# Side-chain swaps in a minibinder against a CdiI immunity protein

The target, a CdiI immunity protein domain-containing protein from Lachnospiraceae: MNRFEIVKKYIDEYDYYDLLACGAPNDEFDSYSRKFANTITEKDSIEDIARLISETIDKAFAEEIKPEKFLETAKLIRKELYGDSE

The starting design, an 87-residue minibinder: MDFEKVLEIIEEILEKIGGKEGDQLRSIMEHQIDKAEKGELTVEELEETIKTVEEKKKKNAGKEKKVKRYERILEMLNIILDALKSQ

A model of the two together, with the target as the first chain:
């Protein structure tokens, strides 16, 4: 999988606000996932990635969502992008 | 029923919601209407989606903002459902 496909898998799995479950198209989050794939580097910590996701997505709903909600998603993204194949 | 009129009604609801929430809910509604217009959405399929939203609303009872969001989604999905059933 390329970088975008890796990020998309985990962002769609999170399904922020249940948009996909409520009938949004499968590419609903793709603009966000593409931004994350192009922005994240190996120097970003799990916390940095969680903050990027939080700040990018949650502004759409005028609610403050703590980056902690995205830590697991960020961990999985970082691991698959930069982790050992072992 | 004319899905063009359905879209007009739903667009008015979405405009009153406004902001980024309106944009997110528009994505749902335009997708469902497009599938309905193309004959790619069945009554049973839409009823399953509505049931899912009702279950999520129930699980979030007491969270006023989330409940209102699900209620807005249900209102619009039921408008689409009524139109689909009248085919």
């Amino acid at each position: 999988m390329n970088r975008f496909e890796i990020v998309k898998k985990y962002i769609d799995e999170y399904d922020y606000y249940d948009l996909l479950a409520c009938g949004a198209p499968n590419d609903e989050f793709d603009s966000y996932s593409r931004k994350f794939a192009n922005t994240i580097t190996e120097k970003d910590s799990i916390e940095d990635i969680a903050r990027l996701i939080s700040e990018t997505i949650d502004k759409a709903f005028a609610e403050e969502i703590k980056p902690e909600k995205f830590l697991e998603t960020a961990k999985l993204i970082r691991k698959e992008l930069y982790g050992d194949s072992e | 029923m004319d899905f063009e009129k359905v879209l007009e009604i739903i667009e008015e609801i979405l405009e009153k919601i406004g902001g980024k929430e309106g944009d997110q809910l528009r994505s749902i509604m335009e997708h469902q209407i497009d599938k309905a217009e193309k004959g790619e959405l069945t009554v049973e399929e839409l009823e399953e989606t509505i049931k899912t939203v009702e279950e999520k609303k129930k699980k979030n009872a007491g969270k006023e903002k989330k409940v209102k969001r699900y209620e807005r989604i249900l209102e619009m999905l039921n408008i689409i459902l009524d139109a689909l059933k009248s085919q």

Binder helices 2, 3 and 4 meet the target's stretch from Y17 to P25, along with its E28, A60 and F61. The site mixes hydrophobic patches, acidic side chains and exposed loop backbone. All structures and outcomes here come from computation, not measurement.

Every swap is in the binder, and each variant is compared with the working design, the best so far.

## K20M and R69I

K20 rests against target A60, while R69 lies along target Y17 and hydrogen-bonds to its backbone. For this binder, the pair is predicted to hinder binding. Both replacements keep the packing, but isoleucine cannot make the hydrogen bond, a possible cost.

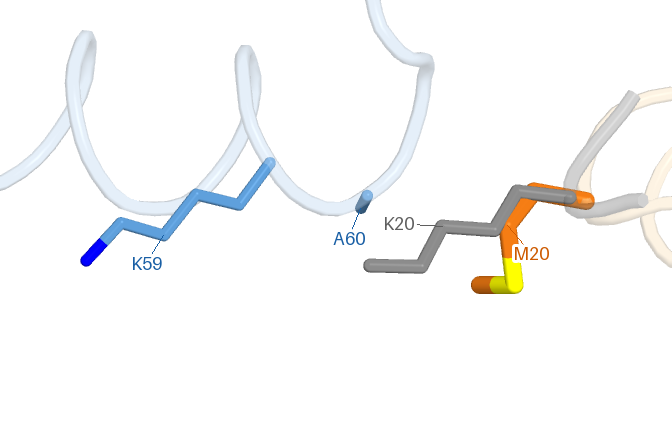
K20M near target K59 and A60, with the old side chain gray, the new one orange and target residues blue. These views use one predicted model apiece and draw its polar contacts as dashes; some don't hold up in repeat predictions, and the text doesn't count them.

## S27D and L77A

S27 hydrogen-bonds to target E28, and L77 grazes target C22. Basically, these swaps push predicted binding far downward. A77 loses touch, and D27 puts a negative charge beside the target's glutamate, so repulsion probably contributes.

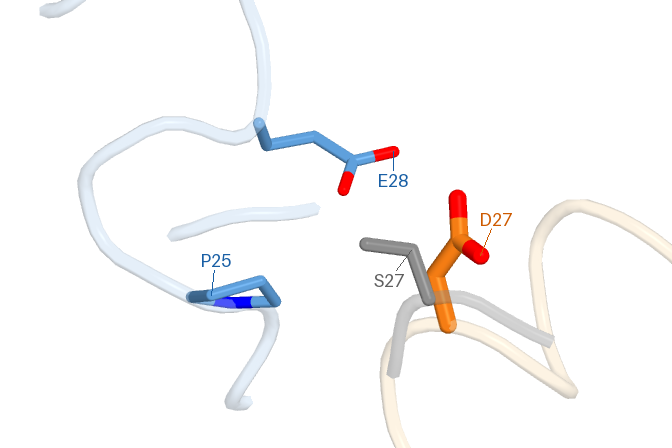
S27D with target P25 and E28.

## S27T and Q32L

S27 bonds to target E28, and Q32 to the backbone of target G23. The pair is expected to weaken binding greatly, and no reliable complex emerges. Leucine cannot hydrogen-bond through its side chain, and threonine's methyl may crowd its neighbors.

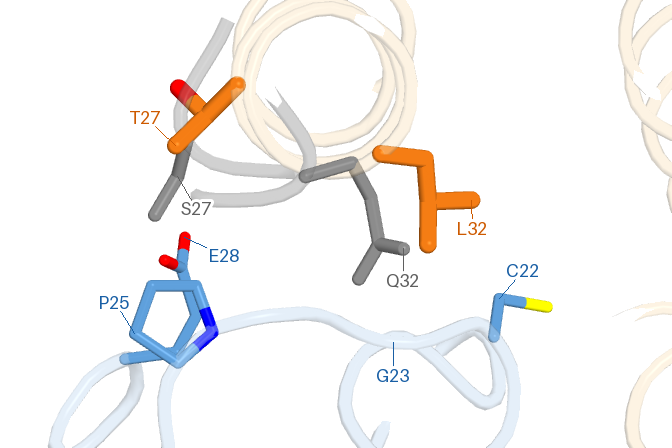
S27T and Q32L with target C22, G23, P25 and E28.

## Q32H and R69Y

Both original residues hydrogen-bond to target backbone, Q32 at G23 and R69 at Y17. The predicted interaction with this variant suffers. Y69 preserves arginine's contacts, whereas H32 touches G23 without bonding, which makes position 32 the likelier cause.

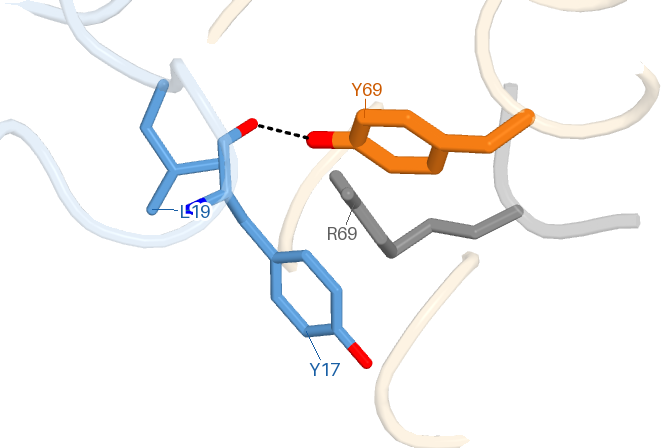
R69Y with target Y17 and L19.

## Q32Y and R69L

The same two backbone partners of target G23 and Y17 change again. The computed result is a large setback, with no dependable pose. Leucine gives up a hydrogen bond, and tyrosine may be too bulky to reproduce glutamine's.

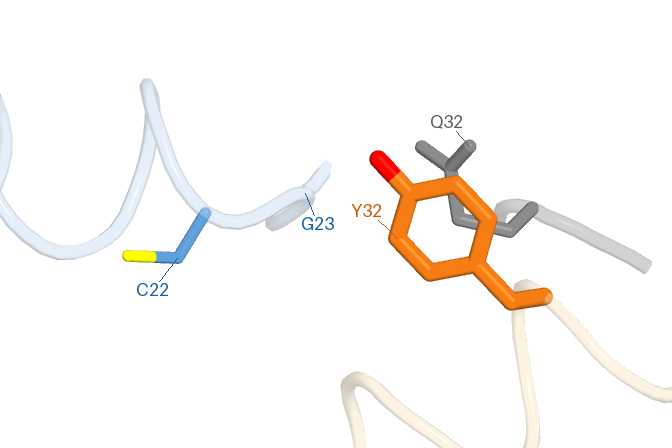
Q32Y with target C22 and G23.

## Q24Y and H31M

Q24 sits against target L19 and F61, and H31 against target A24 and P25. Together the swaps are predicted to hinder binding severely. Y24 additionally reaches target Y17, while M31 keeps only P25. The bonds from S27 to target E28 and Q32 to target G23 disappear, suggesting that the ring displaces helix 2.

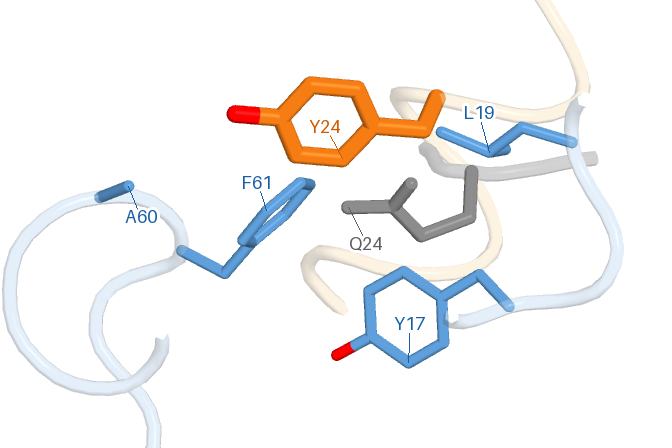
Q24Y with target Y17, L19, A60 and F61, the old binder laid onto the new pose.

## K20P and V53T

K20 touches target A60, and V53 touches target C22. These swaps push modelled binding upward, and both enter the working design. P20 now meets target F61, T53 keeps C22, and binder T52 picks up target A21. Proline is often tolerated near the start of a helix, and its compact ring may suit the aromatic surface, though neither swap is tested alone.

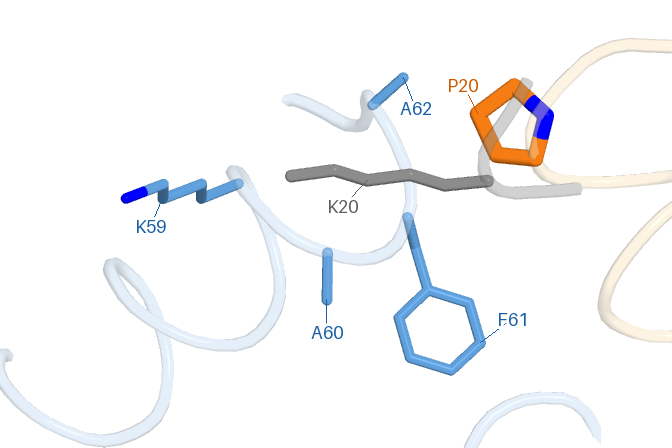
K20P with target K59, A60, F61 and A62.

## P20Q and I28P

P20 rests on target F61, while I28 covers target C22, G23 and A24. The pair is expected to weaken binding. Q20 bonds to the backbone of target A60 and P28 adds target L19, but binder T52 and T53 lose their contacts. A proline within helix 2 may distort the fit.

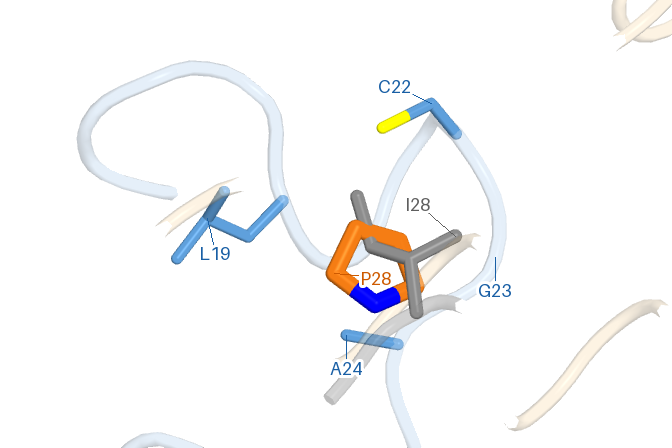
I28P with target L19, C22, G23 and A24.

## H31N and K65R

H31 lies against target A24 and P25, and K65 has no consistent partner. The predicted interaction benefits, and both swaps are kept. N31 still touches P25 and hydrogen-bonds to the backbone of target G23, while R65 forms a salt bridge with target E63. Either new polar contact could account for the gain.

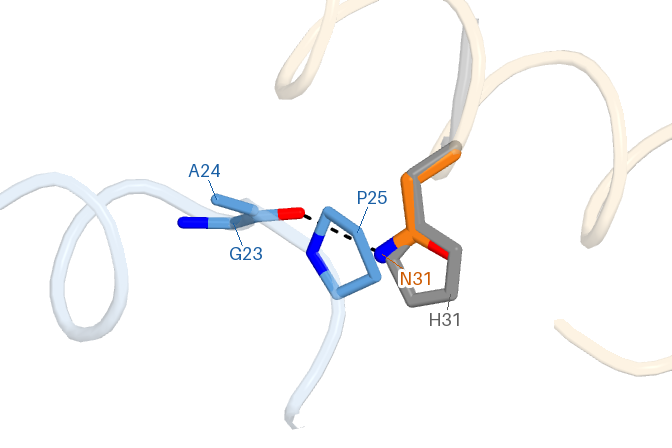
H31N with target G23, A24 and P25.

## Q32A and K56P

Q32 bonds to target G23, and K56 forms a salt bridge with target D18. The prediction is a major setback, without a trustworthy pose. Neither replacement can supply those interactions, and proline may also disrupt helix 3.

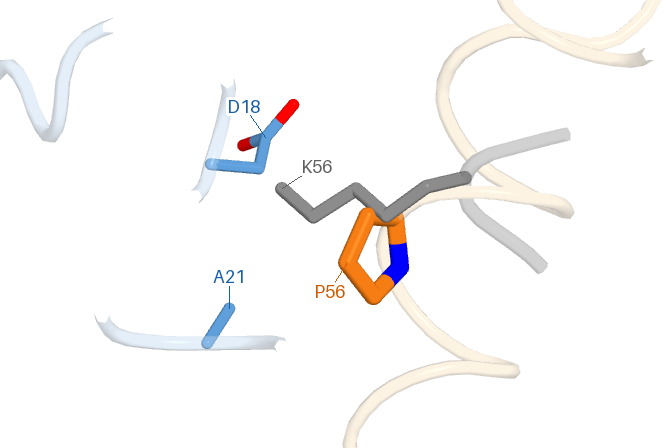
K56P with target D18 and A21.

## Q24L and R69T

Q24 touches target L19 and F61, while R69, in the working design, simply leans on target Y17. For this binder, the pair is predicted to hinder binding badly. Both replacements keep the same partners, so the contacts do not explain the drop.

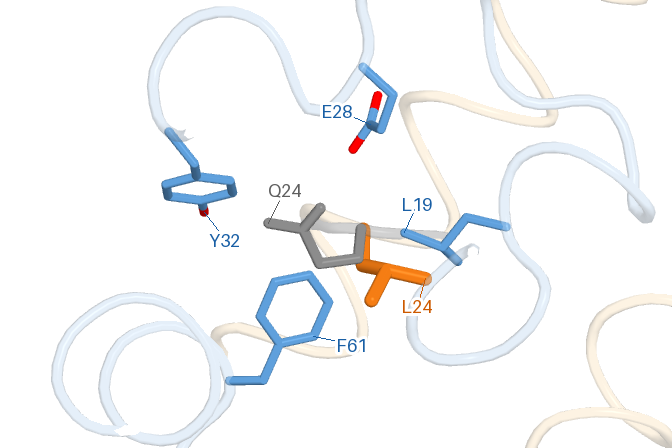
Q24L with target L19, E28, Y32 and F61.

## I28R and K56L

I28 covers target C22 through A24, and K56 pairs with target D18. Basically, the swaps push computed binding sharply downward, leaving the pose uncertain. They put a charge at a largely nonpolar contact and remove one that complements the target, and either could hurt.

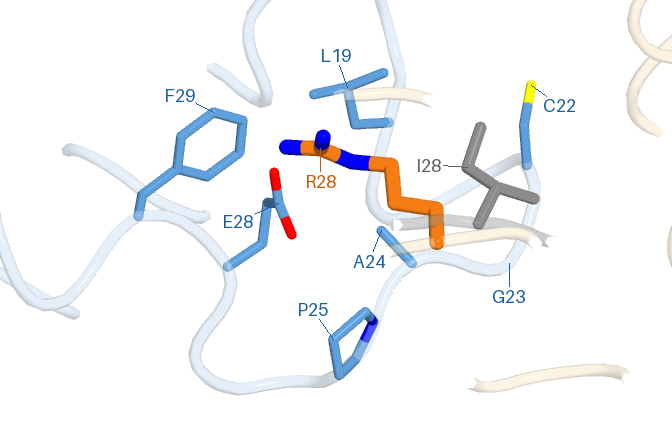
I28R on the earlier design's pose, with target L19, C22, G23, A24, P25, E28 and F29.

## I28L and R65Y

I28 sits on the same target patch, and R65 pairs with target E63. These swaps are expected to weaken binding considerably, and no convincing complex forms. Leucine preserves hydrophobicity but branches differently, so shape may matter, although tyrosine also forfeits the salt bridge.

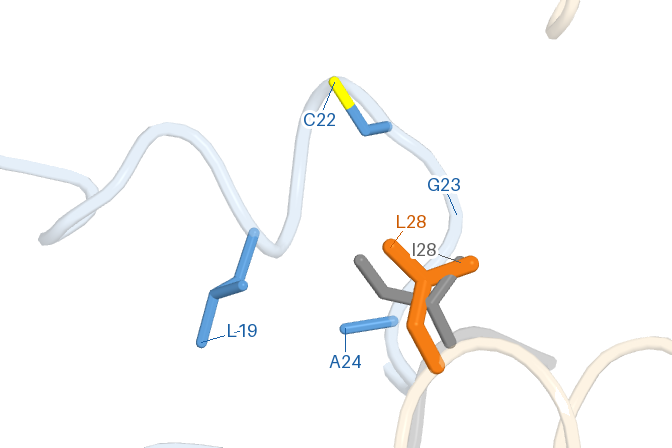
I28L with target L19, C22, G23 and A24.

## I28F and R69Y

I28 spans target C22 through A24, and R69 touches target Y17. The modelled interaction suffers heavily. The binder shifts, with Y69 extending to target L19 and F61 and F28 losing target C22. The hydrogen bonds from binder S27 and N31 also go, as though the larger rings pry the interface out of register.

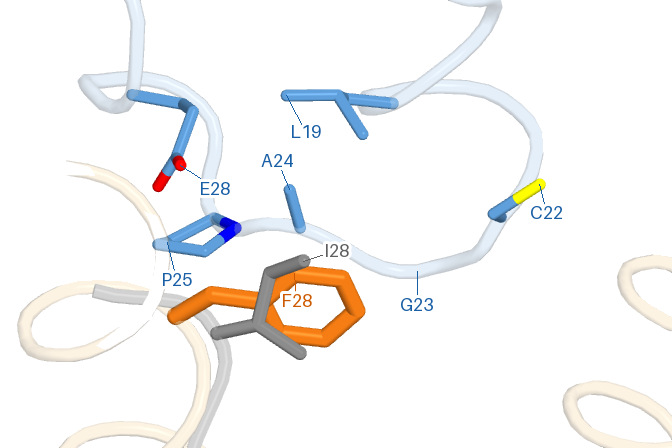
I28F with target L19, C22, G23, A24, P25 and E28, the old binder laid onto the new pose.

## T49K and K56V

T49 touches target C22, and K56 makes its salt bridge to target D18. The predicted result is a setback. K49 moves to target G23, and V56 touches D18 without balancing its charge. Binder K59 takes over the bridge, perhaps only partly compensating, while Y70 trades its bond to D18 for one to the backbone of target Y17.

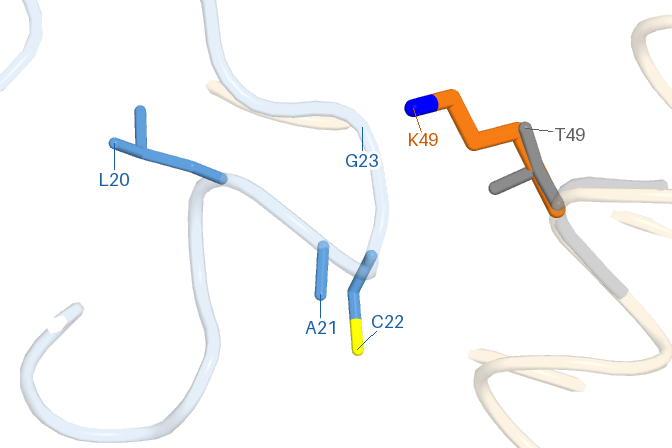
T49K with target L20, A21, C22 and G23.

## I28M and T53W

Both I28 and T53 contact target C22. Together these swaps are predicted to hinder binding greatly, and the binder finds no reliable placement. A longer chain and a bulky indole probably overfill the space around the cysteine.

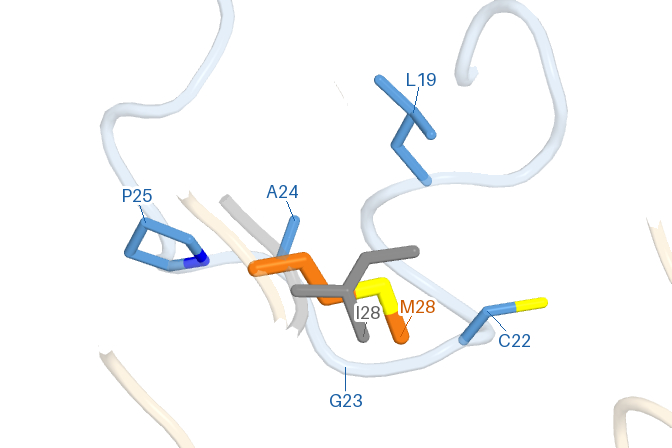
I28M on the earlier design's pose, with target L19, C22, G23, A24 and P25.

## E21D and Q24S

Binder E21 has no steady partner, and Q24 touches target L19 and F61. The pair pushes predicted binding upward and joins the working design. S24 keeps both contacts, and D21 brushes target Y17. Binder R65 gains a bond to the backbone of F61, and K66 reaches Y17, so the shorter side chains may let helix 4 settle closer.

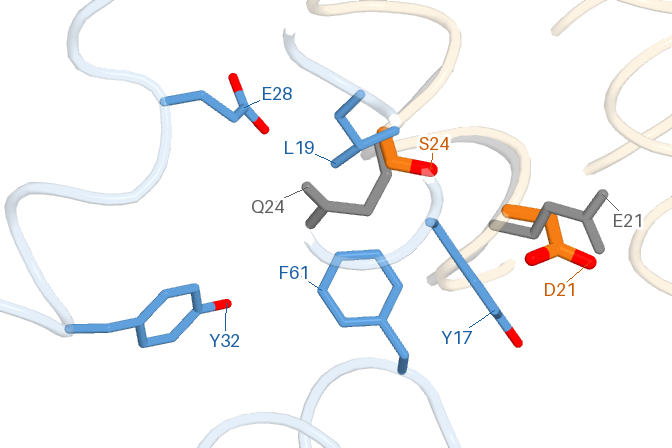
Q24S and E21D with target Y17, L19, E28, Y32 and F61.

## T53A and R69F

T53 touches target C22, and R69 touches target Y17. The swaps are expected to leave binding about as is, and the working design stays unchanged. F69 adds target L19, but A53 only skims C22, S24 loses target F61, and R65 loses its salt bridge. Gains and losses plausibly cancel.

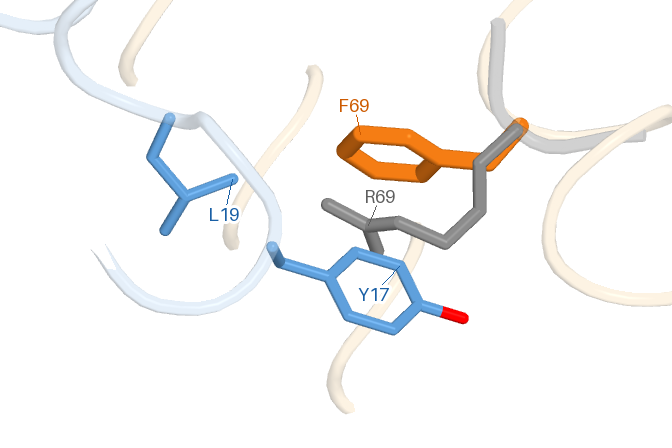
R69F with target Y17 and L19.

## I28N and N31D

I28 covers target C22 through A24, and N31 bonds to the backbone of target G23. The predicted interaction suffers severely, with no credible pose. Asparagine makes the hydrophobic contact polar, while aspartate lacks the amide that probably donates the hydrogen bond.

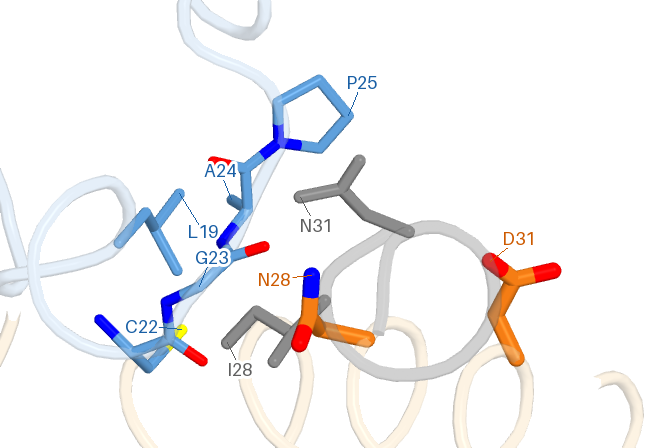
I28N and N31D with target L19, C22, G23, A24 and P25.

## The final design

The best design carries K20P, E21D, Q24S, H31N, V53T and K65R. Its interface is confidently modelled, and it is predicted to bind far better than the starting design.

Final sequence: MDFEKVLEIIEEILEKIGGPDGDSLRSIMENQIDKAEKGELTVEELEETIKTTEEKKKKNAGKERKVKRYERILEMLNIILDALKSQ

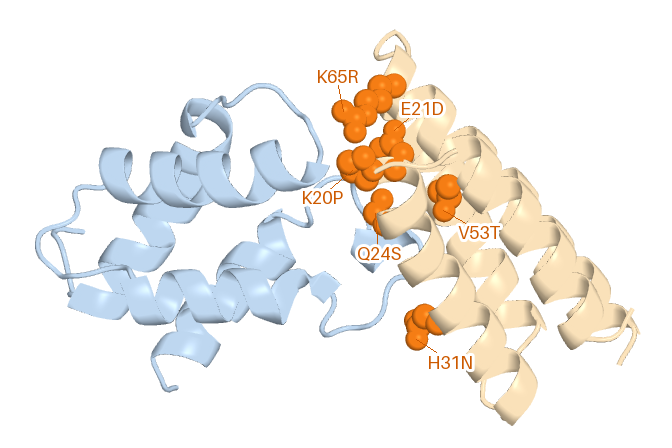
The final complex, target pale blue and binder pale orange, with side chains changed from the start as orange spheres.

## What this target wants

The predictions favor a close fit around target C22, supplied by binder I28, T49, T53, Y70 and I73. Isoleucine looks best at 28, since every variant replacing it fares worse, though always alongside a second swap. Against target L19 and F61, the favored side chains are compact, as in P20 and S24.

Around this center, the predictions favor well-placed hydrogen-bonding groups: amides at 31 and 32 for the backbone of target G23, serine at 27 for target E28, and Y70 for target D18. Positive charges at 56 and 65 complement target D18 and E63. Position 69 covers target Y17, where arginine serves and phenylalanine is tolerated in one pairing.

The changes to avoid, on these predictions, are acids at 27 or 31, large hydrophobic residues at 24 or 53, prolines at 28 or 56, and removal of the Q32 amide or K56 charge. Extra contacts are a poor bargain when they cost the fit around target C22 and G23.